# Substitutions in a nanobody against a DUF86 domain-containing protein

The target was a DUF86 domain-containing protein from a Betaproteobacteria bacterium.

Target sequence: MNVEELKRRAITFEEELKAICDQSPEATAFAKYEPIVEVIRRAKAGQIVGPEQIPGMHYWHFETEILWKYEAMAEAFSRFSLLLSGLER

Starting nanobody, numbered sequentially along the chain: QVQLVESGGGLAKPGGSLRLSCVATGTIYRIVRMGWYRQAPGKDRELVAEITYRGTTNYADSVKGRFTISRDDAKNAVYLQMSDLKSEDTAVYYCNIRSFLLVGGVLLRLDYWGQGTRVTVSS

Every structure here, and every gain, loss or tie in binding, was a computational estimate rather than a measurement.

## L101D

The predicted verdict on L101D was essentially unchanged binding. In the binder's CDR3, Leu101 had only grazed target His61, and aspartate hydrogen-bonded to it. Perhaps that bond merely repaid the cost of drawing a charge away from water. We kept the starting design as the running best.

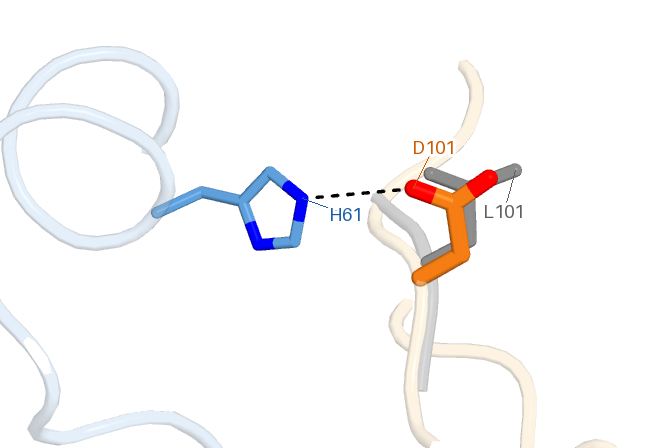
L101D beside target His61, with the old side chain gray, the new one orange and target residues blue. Dashes in these pictures mark polar contacts in a single prediction; a bond that most other predictions lack is treated as absent in the text.

## Y53R, R98K and L107G

Introducing Y53R, R98K and L107G sharply decreased predicted affinity. The mutant could not be placed reliably, so let's look at what it gave up. In CDR2, Tyr53 had hydrogen-bonded to target Glu65 and leaned on Trp68. In CDR3, Arg98 had formed a salt bridge with target Glu71, while Leu107 had nestled among Leu67, Ala74, Phe77 and Ser78. Glycine could hardly fill that largely hydrophobic site, but we could not apportion the blame.

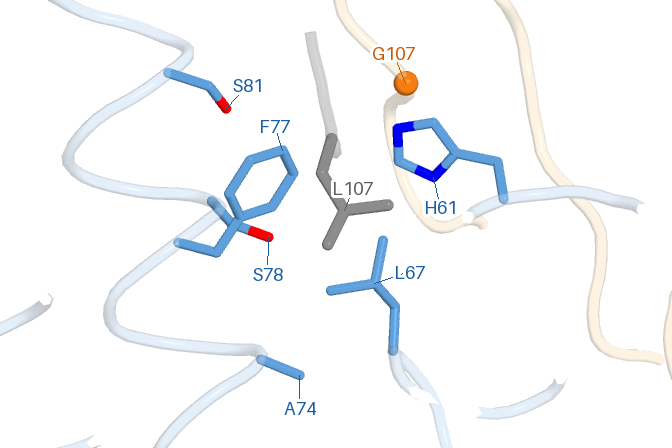
L107G with target His61, Leu67, Ala74, Phe77, Ser78 and Ser81.

## L102D and L108D

The expected effect of L102D and L108D on affinity was strongly detrimental, and again no dependable model emerged. The binder's Leu102 had rested against target Met57 and His61, while Leu108 had skimmed Ser78 and Leu82. Carboxylates probably suited these partly greasy surfaces poorly.

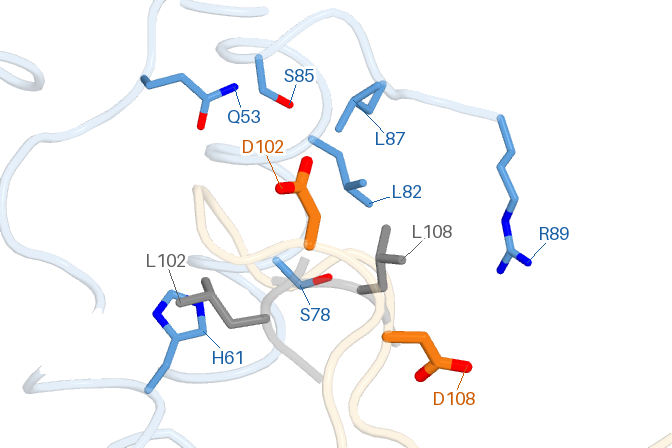
L102D and L108D with target Gln53, His61, Ser78, Leu82, Ser85, Leu87 and Arg89.

## Y29F

As for Y29F, the binder ended up with about the same predicted binding. Tyr29, in CDR1, had made no lasting contact, whereas phenylalanine settled against target Phe62. The aromatic pairing was apparently not enough, and the starting design stayed.

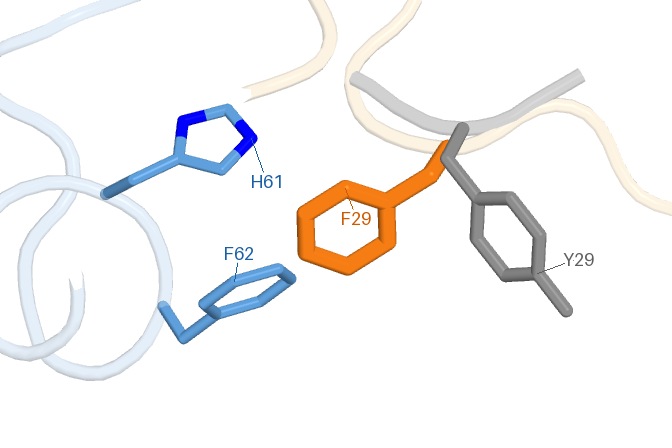
Y29F with target His61 and Phe62.

## F100M

Given F100M, predicted binding rose. Phe100, in CDR3, had lain against target Ala74, Glu75 and Ser78. Methionine traded Ser78 for Trp68, which its flexible chain may have reached more easily.

Meanwhile, the binder's Arg98 switched its salt bridge from target Glu71 to Glu75. There were apparent costs, too: binder Glu50 came near the like-charged Glu71, and binder Leu102 lost a backbone hydrogen bond to target His61. This mutant became the running best.

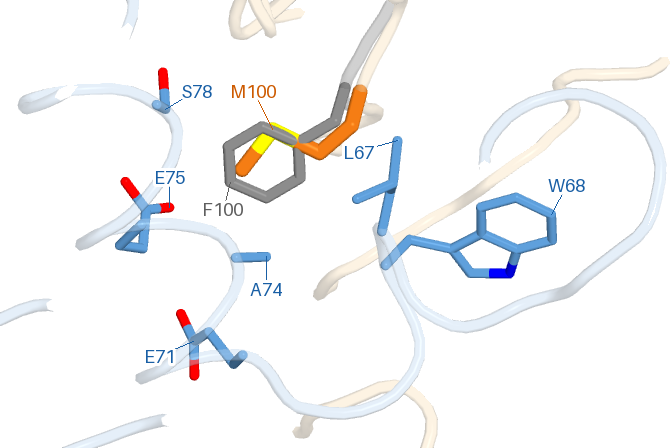
F100M with target Leu67, Trp68, Glu71, Ala74, Glu75 and Ser78.

## M100F and G104N

In summary, M100F with G104N was a predicted setback. The restored phenylalanine left target Trp68 and returned to Ser78. Asn104, also in CDR3, kept glycine's backbone hydrogen bond to target Gln53. Several earlier polar contacts returned, but binder Arg54 lost a hydrogen bond to target Gln23. That loss, or the departure from Trp68, may have mattered. We stayed with Met100.

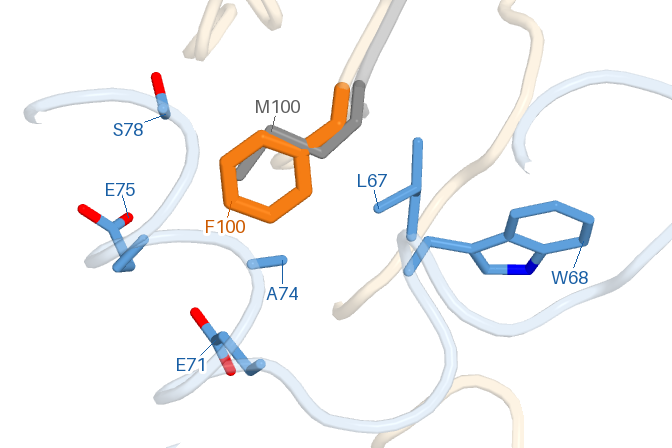
M100F with target Leu67, Trp68, Glu71, Ala74, Glu75 and Ser78.

## R54G

The computed verdict on R54G was reduced binding. Arg54, in CDR2, had hydrogen-bonded to target Gln23 and stretched along Lys69 and Tyr70. Glycine made no stable contact. This single substitution suggested that arginine's long chain and polar tip were doing useful work, so we kept it.

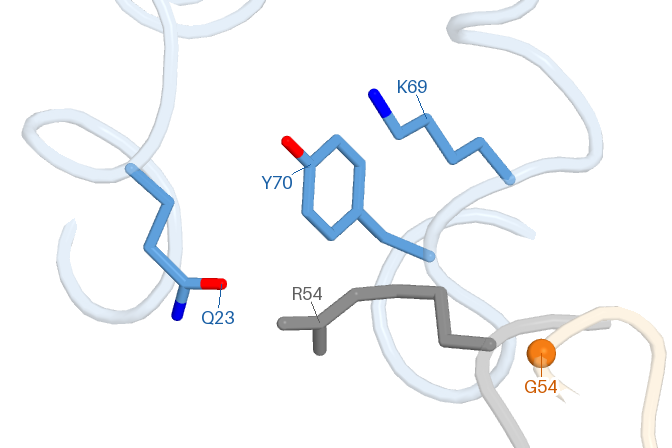
R54G with target Gln23, Lys69 and Tyr70.

## V32A and G104N

Introducing V32A and G104N increased predicted affinity. Val32, in CDR1, had touched target Trp68 and Glu71, and alanine retained only Trp68. Asn104 again preserved the backbone bond to target Gln53.

Around target Glu75, the binder's Arg33 gained a salt bridge and Arg109 moved into closer contact, although Met100 withdrew. Binder Glu50 also left target Glu71. A smaller residue at 32 may have let the charges settle better, but neither substitution was tested alone against the running best. Both were carried forward.

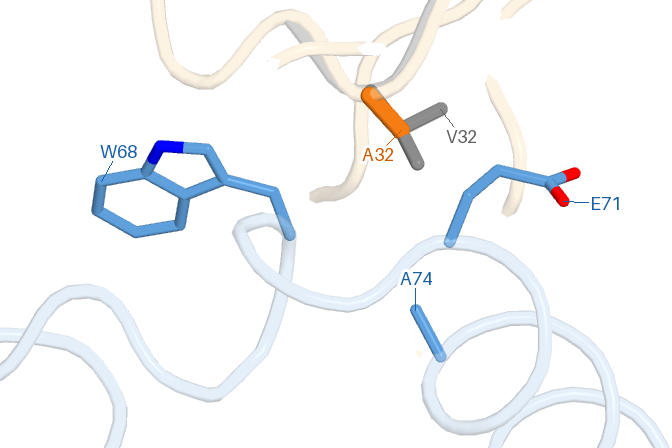
V32A with target Trp68, Glu71 and Ala74.

## R30T, R54G and G105P

The expected effect of R30T, R54G and G105P on affinity was severely detrimental, leaving no trustworthy placement. Arg30, in CDR1, had lain against target His61 and Trp68, and losing Arg54 had already hurt by itself. Gly105 had only brushed target Ser81, but proline might have distorted CDR3. We discarded the set.

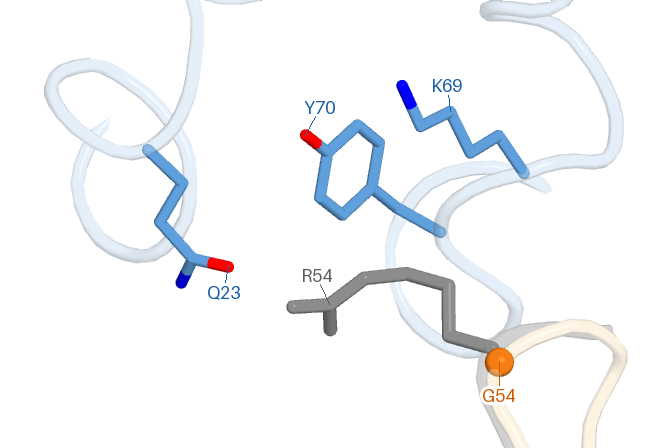
R54G, laid onto the earlier design's pose, with target Gln23, Lys69 and Tyr70.

## S99T and L101D

As for S99T with L101D, the binder was predicted to bind about as well as before. In CDR3, Thr99 just reached target Trp68, where serine had made no lasting contact, and Asp101 this time found no steady partner. Binder Tyr29 engaged target Phe62 and Trp68, but binder Arg30, Arg33 and Arg54 each lost an interaction. Gains and losses seemed to cancel, and the running best stood.

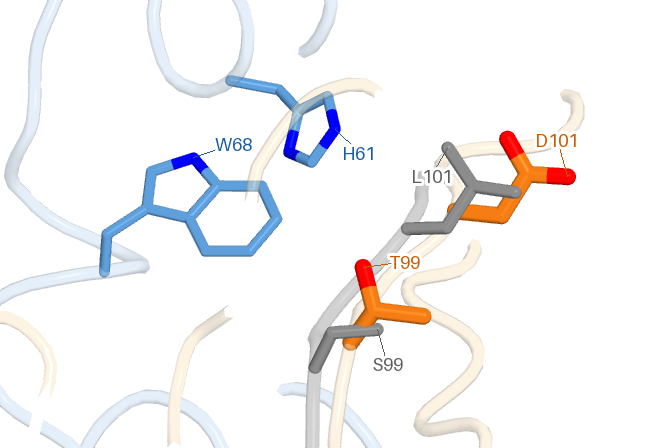
L101D and S99T with target His61 and Trp68.

## Y29F, S99T and M100F

Given Y29F, S99T and M100F, predicted binding rose. Phe29 met target Phe62 and Trp68, where tyrosine had been idle, and Thr99 lightly touched Trp68. Notice that Phe100 now held target Trp68 and Ala74, as methionine had; in the earlier backgrounds it had missed Trp68.

The binder's Arg30 and Arg54 also gained hydrogen bonds to the target backbone, at Thr64 and Lys69 respectively, though Arg33 lost its bridge to Glu75. Each substitution had appeared before without a gain, so the benefit probably depended on context, perhaps on aromatic rings gathering around Trp68. This became the running best.

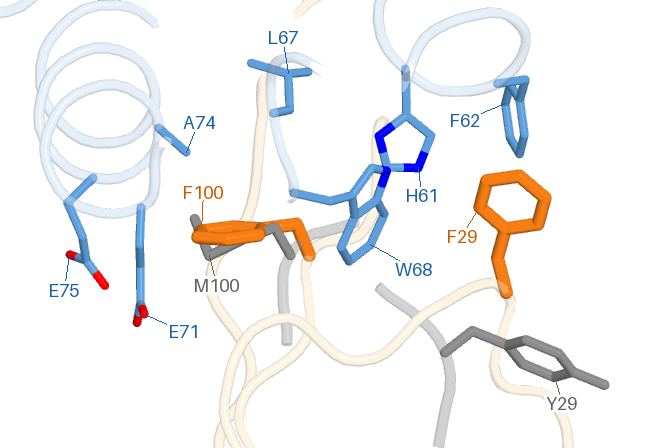
M100F and Y29F with target His61, Phe62, Leu67, Trp68, Glu71, Ala74 and Glu75.

## F29L, L101T and L102N

In summary, F29L, L101T and L102N were a large predicted setback, with no credible complex to inspect. The binder gave up Phe29's ring against target Phe62 and Trp68, Leu101's light touch on His61, and Leu102's fit against Met57 and His61. Since position 101 had tolerated aspartate, the other substitutions were the likelier causes.

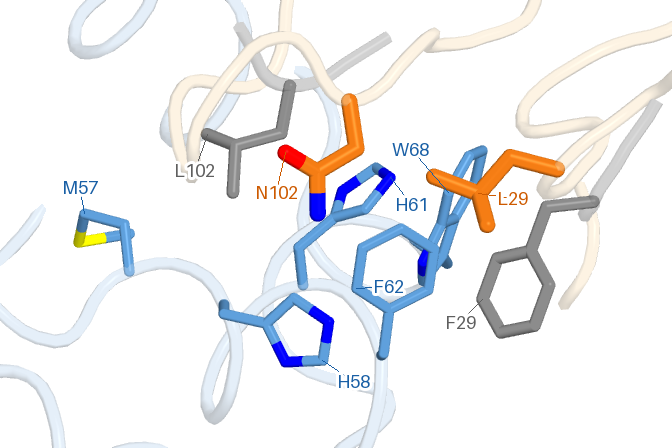
F29L and L102N, laid onto the earlier design's pose, with target Met57, His58, His61, Phe62 and Trp68.

## Y53R and G105I

The predicted verdict on Y53R with G105I was greatly reduced binding. Binder Arg53 replaced tyrosine's hydrogen bond to target Glu65 with a salt bridge and still lay against Trp68 and Lys69. Binder Ile105 pressed on target Gln53 and Ser85, whereas glycine had skimmed Ile54, Met57, Phe77 and Ser81.

These contacts looked reasonable and did not explain the fall. The binder may have needed the ring at 53, or glycine's compactness at 105, and we retained both.

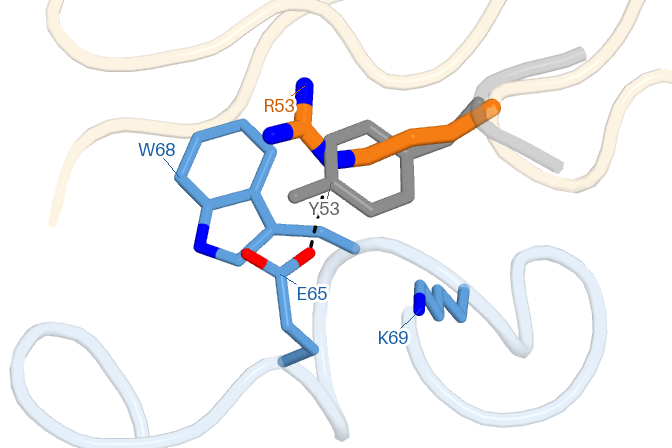
Y53R with target Glu65, Trp68 and Lys69.

## M34R

Introducing M34R decreased predicted affinity. Neither residue at this CDR1 position made steady contact with the target. Position 34 usually points into a nanobody's core, so a charge there may have unsettled the loops. Binder Arg54 did lose its bond to the backbone of target Lys69. Met34 stayed.

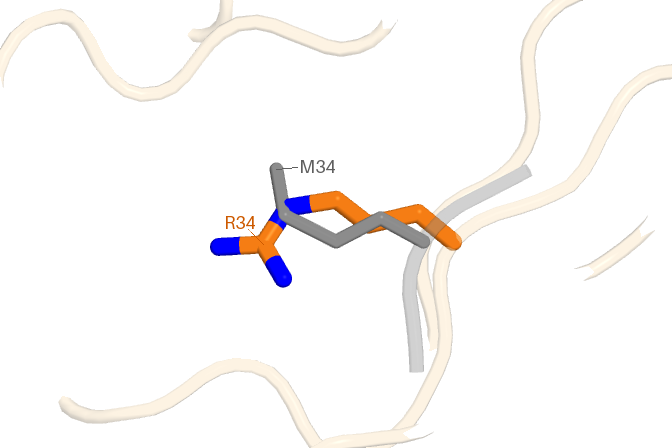
M34R, with no target residue close enough to be drawn.

## R54F and V106S

The expected effect of R54F and V106S on affinity was detrimental. Binder Phe54 still touched target Lys69, but lost arginine's hydrogen bond and its contact with Tyr70. In CDR3, Ser106 hydrogen-bonded to target Ser85 and the Ser81 backbone, while giving up valine's contacts with Leu82 and Leu87. The new bonds apparently could not cover the combined losses, and we took neither substitution.

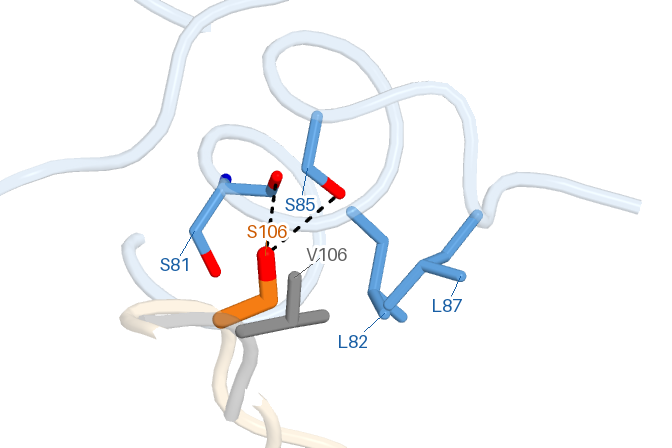
V106S with target Ser81, Leu82, Ser85 and Leu87.

## R54D, T99H and N104G

As for R54D, T99H and N104G, the binder ended up with far worse predicted binding. Binder Asp54 let go of target Lys69 and Tyr70, and His99 lost threonine's slight touch on Trp68. Gly104 regained the backbone bond to target Gln53, which Asn104 had by then only grazed. Binder Arg98 also lost its bridge to target Glu75. Removing Arg54 probably contributed, as it had hurt alone.

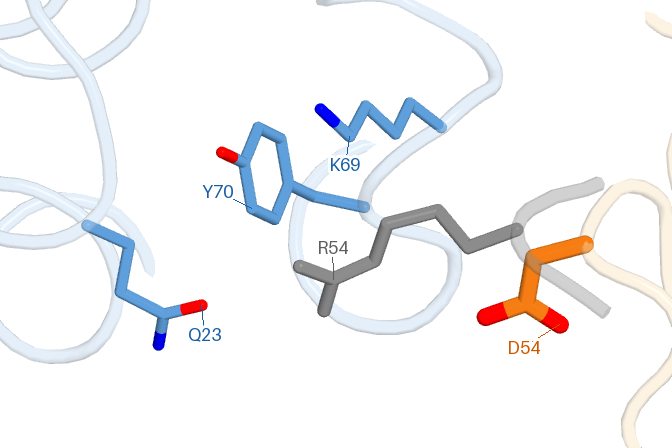
R54D with target Gln23, Lys69 and Tyr70.

## What the target asked of a binder

The overall best design carried Y29F, V32A, S99T and G104N, with Phe100 restored. It was predicted to bind far better than the start, through a confidently modelled interface.

Its sequence: QVQLVESGGGLAKPGGSLRLSCVATGTIFRIARMGWYRQAPGKDRELVAEITYRGTTNYADSVKGRFTISRDDAKNAVYLQMSDLKSEDTAVYYCNIRTFLLVNGVLLRLDYWGQGTRVTVSS

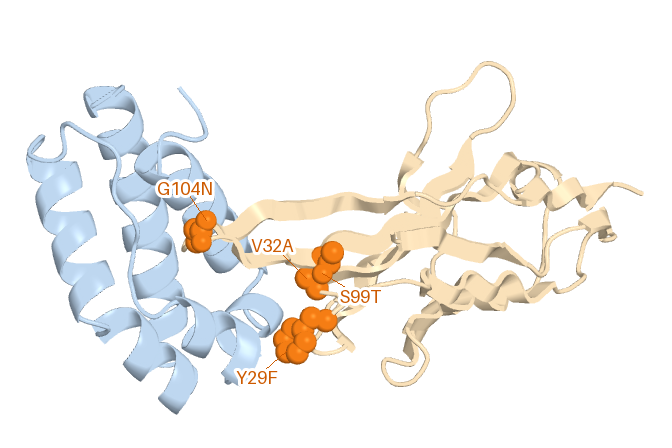
The whole final complex, with the target pale blue, the binder pale orange and side chains that differ from the start as orange spheres.

So what did the predictions favor? First, they favored surrounding target Trp68, here with the binder's Phe29, Arg30, small Ala32, Tyr53 and Phe100. Methionine also served at 100, depending on its neighbors.

Second, they favored hydrophobic side chains in CDR3: Leu102 against target Met57 and His61, Val106 against Leu82 and Leu87, and Leu107 among Leu67, Ala74 and Phe77. These were only ever changed alongside other residues, so their individual worth remained uncertain.

Third, the favored designs met target Glu71 and Glu75 with binder Arg33, Arg98 and Arg109, and kept Arg54 along target Lys69 and Tyr70.

The predictions argued against replacing Arg54, charging position 34, or making those CDR3 hydrophobes polar or tiny. More tentatively, they argued against replacing Tyr53 or Gly105. An added hydrogen bond or salt bridge did not, by itself, promise better predicted binding.